Side-chain changes in a nanobody directed at a flagellar dynein light chain

The target is the 11 kDa light chain of flagellar outer arm dynein from Chlamydomonas reinhardtii: MADEKEQQGEQGYQLQSQHFYKIITSYMPESFEQDAVQIALIAVDKYRQLKDIAFYIKHEYDKKYPGSGKATEGVYHCIVGKSFASAVSHETRQFIHMKVDTYHVILWKSKDTPFTPGGE

The starting binder is a nanobody of 120 residues: EVQLVESGGGLVQPGGSLRLSCAASGFSFEYAWMHWVRQAPGKGLEWIGRINYDGSTNYAPSLKSLVTISRDNSKNTLYLQMNSLRAEDTATYYCVRTLLGRARGGNPHWGQGTTVTVSS

Here is the predicted structure of the unmutated complex.
């Protein structure tokens, strides 16, 4: 990497990132993962209440990656918090856990229809 | 891979107008903060302005009345419109992408630049 001091001179702070993120666990394809990170960053930048952050992420992700709308096809879900444990089932390669600033964000796709033995 | 390719530079007479373009690829352009930065011969970098993911803009105060930054997300293209050009606008103009958040390898990405010469 070029000398960051030289490259970031007097204009460097105008180009500095406003937030920190880290991917903790991701099974998503690369393009899905990159979009999840970007949408979560926008949500944290735009909103202060956790419910609004979670709603924005889910809504934007469902809009970007719409399904057929059938009840048997999954939709996206999002949890945002500072400290929580979770266990979720998700569609293949449709899960990401990331940290954005002090928040943990999980985003996954799962079916609305509950599983029951011998039936739907 | 992130790629930014500027075009539209060249020789222009004082008082003229010029529109620069920056073609972007390798990322979801619609979520990025995009900037224009210029460097006059023998001078340091000068930040011109940026356009946010929602289309909002911010400009260096000295340039605010002379430039307009816009984006076309359907074409993955950033634009810089410059009016009433003067000799001091002679510079190499760079397209720069930043993200709202920083991670490993999350420094700004720079294009190669396009040269504008304002001369009689």
């Amino acid at each position: 990497m070029a000398d960051e001091k030289e490259q970031q001179g007097e204009q460097g702070y105008q180009l500095q990132s406003q937030h920190f993120y880290k991917i903790i666990t991701s099974y998503m394809p690369e393009s899905f993962e990159q979009d999840a990170v970007q949408i979560a960053l926008i949500a944290v930048d735009k909103y202060r209440q956790l419910k609004d952050i979670a709603f924005y992420i889910k809504h934007e992700y469902d809009k970007k990656y719409p399904g057929s709308g059938k009840a048997t096809e999954g939709v996206y879900h999002c949890i945002v918090g500072k400290s929580f444990a979770s266990a979720v089932s998700h569609e293949t390669r449709q899960f990401i856990h990331m940290k954005v600033d002090t928040y943990h964000v999980i985003l996954w796709k799962s079916k609305d229809t509950p599983f029951t033995p011998g039936g739907e | 891979e992130v790629q930014l390719v500027e075009s539209g530079g060249g020789l222009v007479q004082p008082g003229g107008s010029l529109r620069l373009s920056c073609a972007a690829s390798g990322f979801s352009f619609e979520y990025a903060w995009m900037h224009w930065v210029r460097q006059a011969p023998g001078k340091g970098l000068e930040w011109i302005g940026r356009i946010n993911y929602d289309g909002s803009t911010n400009y260096a105060p000295s340039l605010k009345s002379l430039v307009t930054i816009s984006r076309d997300n359907s074409k993955n293209t950033l634009y810089l419109q410059m009016n009433s050009l003067r000799a001091e606008d002679t510079a190499t103009y760079y397209c720069v992408r930043t993200l709202l958040g920083r991670a490993r390898g999350g420094n700004p990405h720079w294009g190669q630049g396009t040269t504008v010469t304002v001369s009689s």

Residues are numbered sequentially along each chain, not by an antibody convention. All structures and binding outcomes here are computed, not measured.

The site comprises a helical segment bearing target Gln14 and Leu15, a loop running through Ser17 and His19 into a strand at Tyr21, and a helical face that includes Asp35, Gln38, Ile42 and Lys64. Initially, binder His35, Val96, Thr98 and Trp110 surround target Leu15. In CDR3, binder Leu100 and Arg102 pair their backbones with the loop and strand, and Leu100 also rests on target Leu41, Ile42 and Asp45. Binder Tyr31 and Tyr53 lie against the helical face, while Glu30 forms a salt bridge with target Lys64. Each design is made from the best so far, the incumbent, and compared with it.

By the model's reckoning, the S28Y/R102W/G106Q variant is a weaker binder than the incumbent. Beforehand, binder Ser28 hydrogen-bonds to target Asp35, Arg102 engages target Ser17, His19 and Tyr21, and Gly106 has no stable partner. The variant cannot be placed reliably, so its contacts do not reveal which larger side chain is responsible. The starting sequence stays.

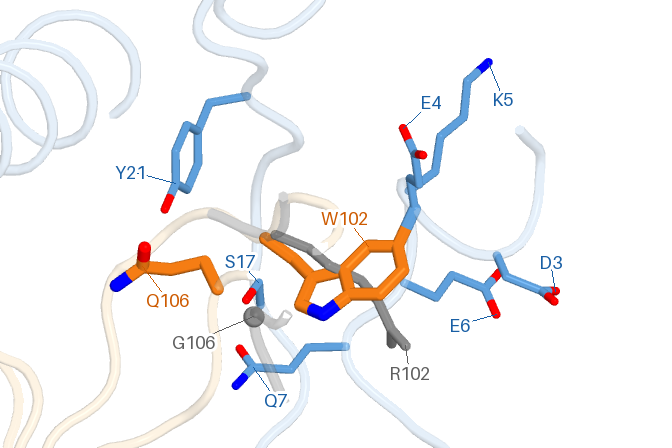
R102W and G106Q near target Asp3 to Gln7, Ser17 and Tyr21, with old side chains in gray, new ones in orange and target residues in blue. In every panel, a dashed line is a polar contact in that particular model; some don't hold up in repeat predictions, and the text doesn't count them.

After R102Y alone, the binder is predicted to hold the target about as tightly as the incumbent does. Tyrosine keeps the backbone hydrogen bonds to target His19 and Tyr21 and leans on Phe20 in place of Ser17. The main chain plausibly matters more here than the arginine's charge. The design is not adopted.

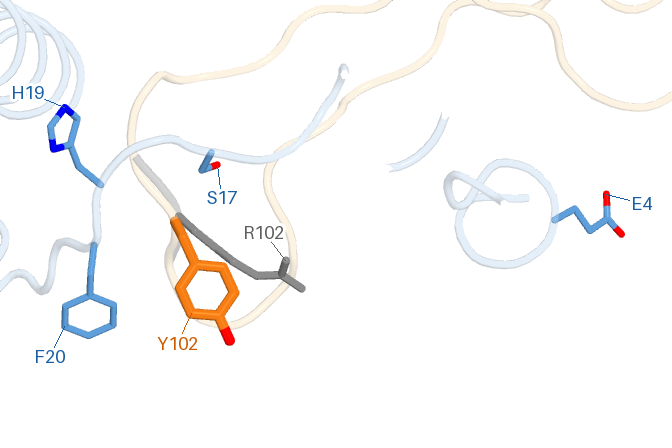
R102Y with target Glu4, Ser17, His19 and Phe20.

N107L is expected to leave the binder equally potent at binding the target. Binder Asn107 has no persistent contact, and leucine only grazes target Glu6, a poor partner for a hydrocarbon. Elsewhere, gains such as binder Trp33 against target Gln18 accompany losses such as binder Leu99 against target Gln38. The incumbent stands.

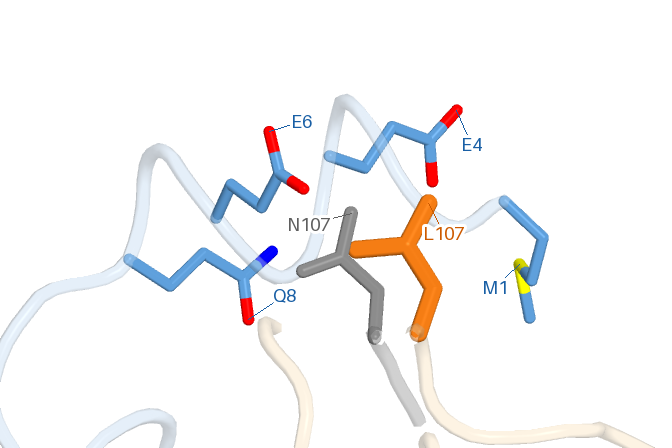
N107L with target Met1, Glu4, Glu6 and Gln8.

According to the prediction, the G101Y variant binds no differently from the incumbent. Where glycine merely brushes the target loop, tyrosine lies against target Gln16, Ser17 and Asp45 and hydrogen-bonds to the Ser17 backbone. The binder shifts, however, parting its Tyr31 from target Ile42 and its His35 from target Leu15. Gains and losses may cancel, and glycine is retained.

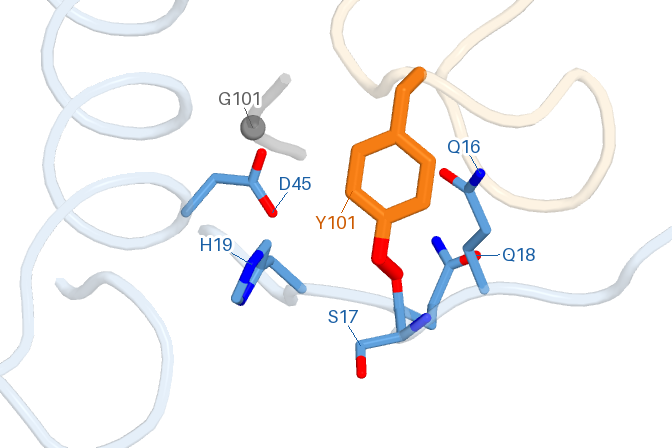
G101Y with target Gln16 to His19 and Asp45, the old binder superimposed on the new pose.

With A103V, the modelled strength of the interaction is undisturbed. Alanine sits against target Tyr21, whereas valine, in a shifted complex, meets target Gln7 and Glu10 and bonds to the latter through its backbone. Binder Tyr31 gains hydrogen bonds as His35 and Thr98 leave target Leu15. This looks like an exchange of comparable arrangements, and it is not kept.

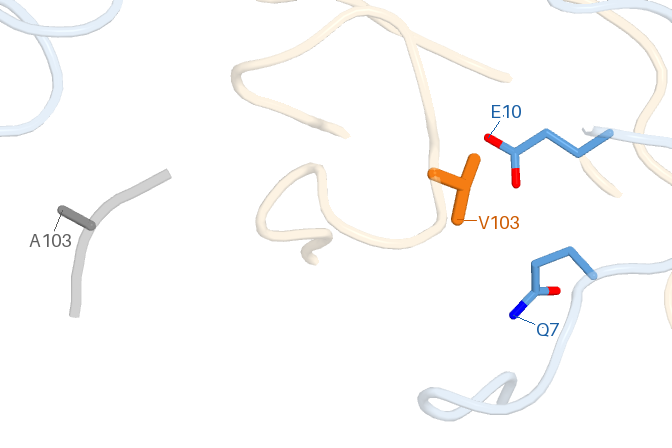
A103V with target Gln7 and Glu10, the old binder superimposed on the new pose.

The model reckons Y31I/L100Q/R102L a weaker binder than the incumbent. The changes remove the ring lying across target Asp35, Gln38, Ile39 and Ile42, substitute a polar amide for the leucine beside target Leu41 and Ile42, and replace the arginine against target Ser17. Lost hydrophobic packing is a reasonable suspect, but no dependable arrangement emerges and no single change can be blamed. The design is dropped.

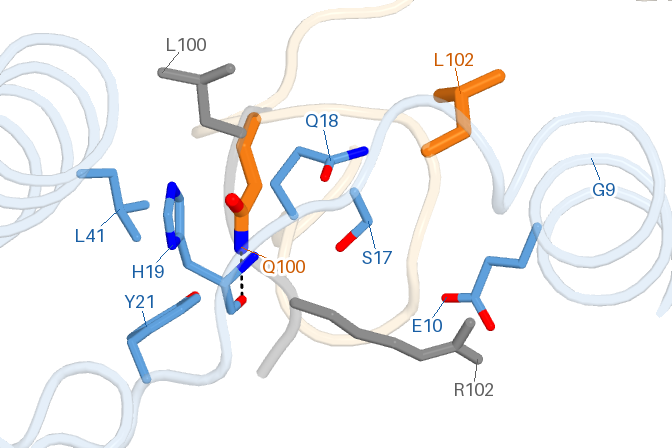
L100Q and R102L with target Ser17, Gln18, His19, Tyr21 and Leu41.

After W33R/R102Y/G105F, the binder is predicted to grip the target more tightly than the incumbent does. Binder Trp33 has no steady partner, but arginine, a long and flexible hydrogen-bond donor, reaches target Gln18. Binder Tyr102 retains backbone pairing with target His19, and Phe105, like the glycine before it, makes no lasting contact. Binder Ser28 and Tyr31 also gain hydrogen bonds to target Lys64 and Glu60, respectively. Since R102Y alone is neutral, the benefit presumably involves the other changes or the combination. All three are carried forward.

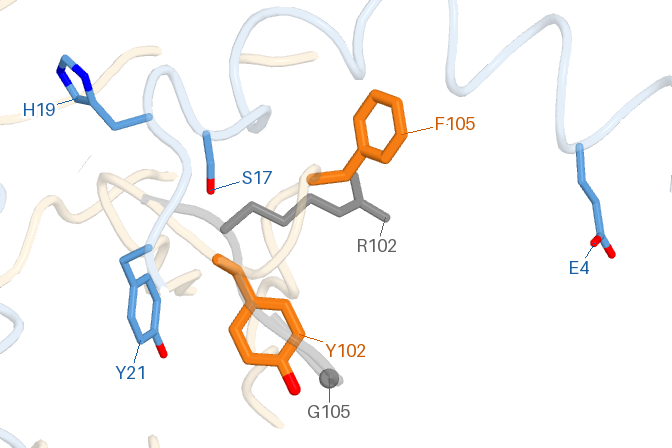
R102Y and G105F with target Glu4, Ser17, His19 and Tyr21.

N58K is expected to leave binding potency level with that of the new incumbent. Asparagine at this CDR2 position has no regular contact, while lysine lies along target Gln14. It forms no salt bridge, and contact between such flexible polar side chains may be worth little. Asparagine stays.

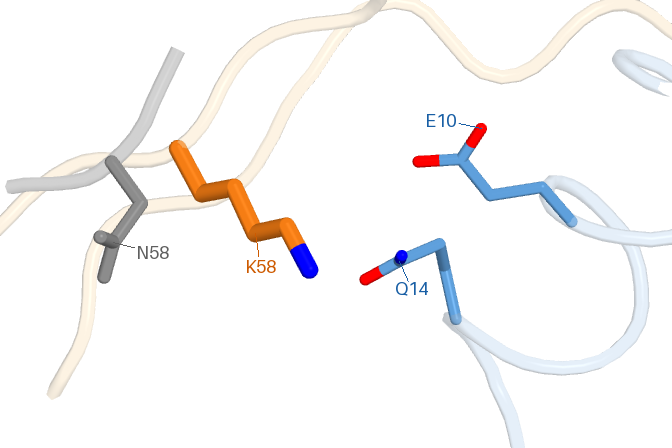
N58K with target Glu10 and Gln14.

According to the prediction, S28T/Y31W/Y53F binds worse than the incumbent. Binder Thr28 keeps the hydrogen bond to target Asp35 but loses that to Lys64. Binder Trp31 still covers the helical face, without the tyrosine's hydrogen bond to target Glu60, and Phe53 preserves the contact with target Ile42. The salt bridge from binder Glu30 to target Lys64 also disappears. Erosion of this polar network may explain the result, although the changes cannot be separated. None is kept.

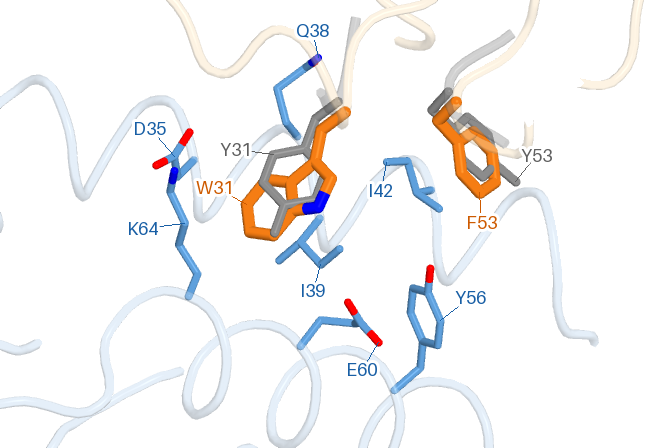
Y31W and Y53F with target Asp35, Gln38, Ile39, Ile42, Glu60 and Lys64.

L99F leaves the computed interaction about as strong as before. The backbone hydrogen bond to target Ser17 survives and the ring adds packing against target Gln38, while binder Arg33 loses its bond to target Gln18. The position seems to accommodate extra bulk without profiting from it, and leucine remains.

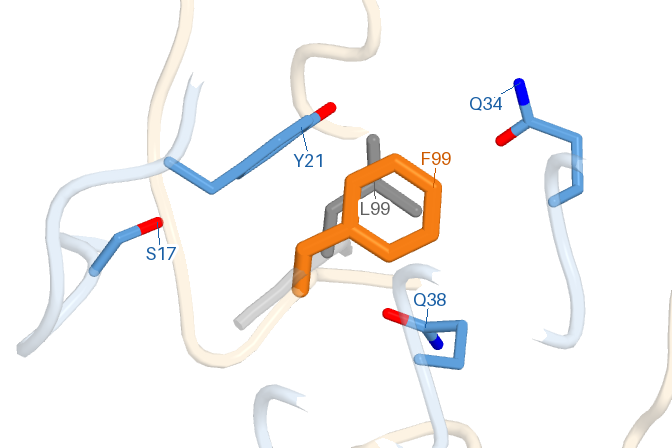
L99F with target Ser17, Tyr21, Gln34 and Gln38.

By the model's estimate, T98I is as good a binder as the incumbent. Threonine and isoleucine are both beta-branched and both rest against target Leu15, suggesting that shape counts for more here than the hydroxyl. A new salt bridge between binder Arg33 and target Asp45 brings no evident net benefit, and the change is set aside.

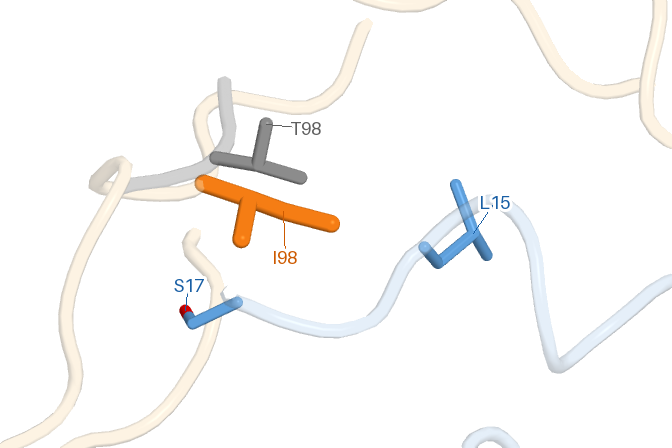
T98I with target Leu15 and Ser17.

After H35F/T98W/G106Y, the modelled binder holds the target more loosely than the incumbent does. Binder His35 and Thr98 both contact target Leu15, but in the shifted complex Phe35 meets target Tyr13 and Trp98 only skims target Gln14. Binder Tyr106, replacing an unengaged glycine, hydrogen-bonds to target Gln18 as Arg33 lets go of it. The larger rings may crowd the space around target Leu15, though their individual effects are unresolved. The incumbent stands.

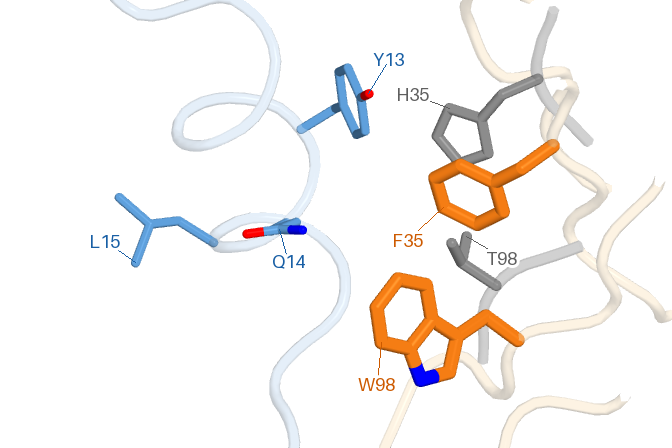
H35F and T98W with target Tyr13, Gln14 and Leu15.

P108I is predicted to render the binder more potent at binding the target. Both proline and isoleucine touch target Leu15 only lightly, so direct contact does not explain the gain. Binder Arg97 acquires a hydrogen bond to target Gln38, perhaps because removing the proline ring lets CDR3 settle differently. This design becomes the incumbent.

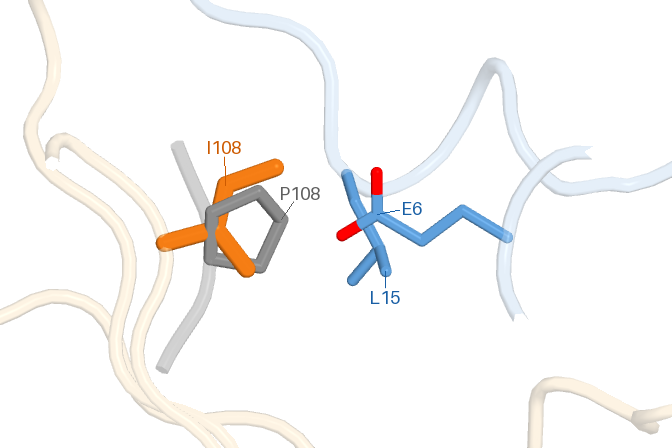
P108I with target Glu6 and Leu15.

According to the prediction, H35L binds far worse than the incumbent. Histidine lies against target Leu15, whereas leucine scarcely reaches target Gly9 and Tyr13. The binder moves, its Trp47 and Arg50 losing target Gln14 and its Arg33 losing target Gln18. Since the phenylalanine-bearing design also shifts, histidine's compact, polar ring may support this region in a way that hydrophobic replacements cannot. Losing the Leu15 contact is unlikely to be the whole cause, because G101Y and A103V lose it without penalty. Histidine is retained.

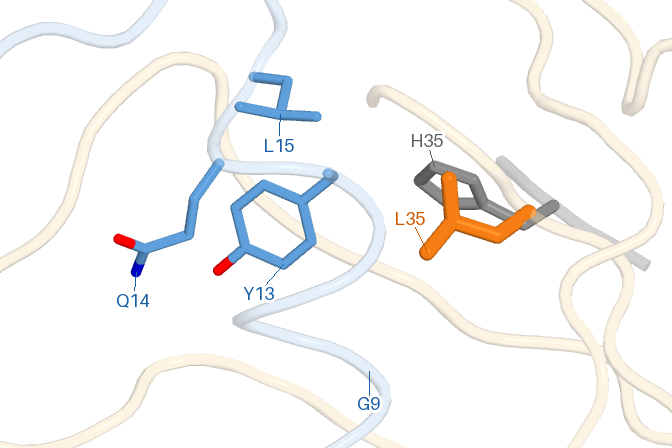
H35L with target Gly9, Tyr13, Gln14 and Leu15.

Owing to A103G, the computed interaction is reinforced. Removing the methyl group gives up most of this residue's contact with target Tyr21, but its neighbours gain. Binder Tyr102 hydrogen-bonds to the backbone of target Ser17, while binder Arg104 makes a backbone hydrogen bond to target Tyr21 and a salt bridge with target Glu33. Glycine's conformational freedom probably permits a fit unavailable to alanine or valine. The change is kept.

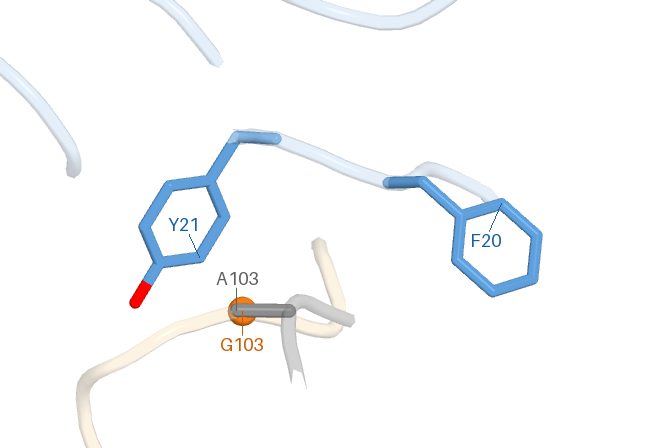
A103G with target Phe20 and Tyr21.

The best design overall, W33R/R102Y/A103G/G105F/P108I, is predicted to bind far better than the starting nanobody, and its interface is modelled with confidence. Its sequence is: EVQLVESGGGLVQPGGSLRLSCAASGFSFEYARMHWVRQAPGKGLEWIGRINYDGSTNYAPSLKSLVTISRDNSKNTLYLQMNSLRAEDTATYYCVRTLLGYGRFGNIHWGQGTTVTVSS

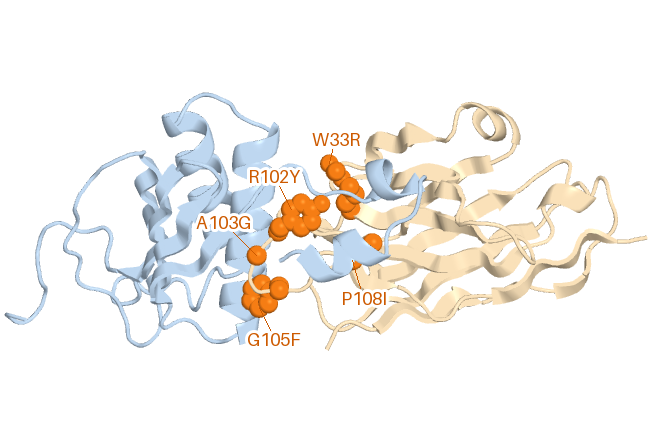
The whole final complex, with the target in pale blue, the binder in pale orange and side chains that differ from the start as orange spheres.

The predictions favor a binder that engages all three parts of the site. Around target Leu15, they favor histidine at binder position 35, a modest beta-branched residue at 98 and isoleucine over proline at 108, alongside Val37 and Trp110. Nearby, binder Trp47 and Arg50 hold target Gln14, and Arg33 reaches target Gln18.

Along the target loop and strand, they favor backbone hydrogen bonding from CDR3, with glycine at binder position 103 and either arginine or tyrosine tolerated at 102. In the best design, binder Arg104 pairs with target Glu33, and Phe105, unengaged when introduced, lies against target Tyr21, Ile23 and Val37, although its own contribution is never isolated.

On the helical face, they favor retaining binder Leu100 and Tyr53 against target Ile42, with Ser28, Glu30 and Tyr31 supplying polar partners for target Asp35, Glu60 and Lys64. This preference rests on combined changes. The predictions argue against disturbing that network, against crowding target Leu15 with large rings and, most clearly, against a hydrophobic replacement for binder His35. New contacts alone often leave predicted binding unchanged, so a side chain is best judged by what it allows its neighbours to do as well.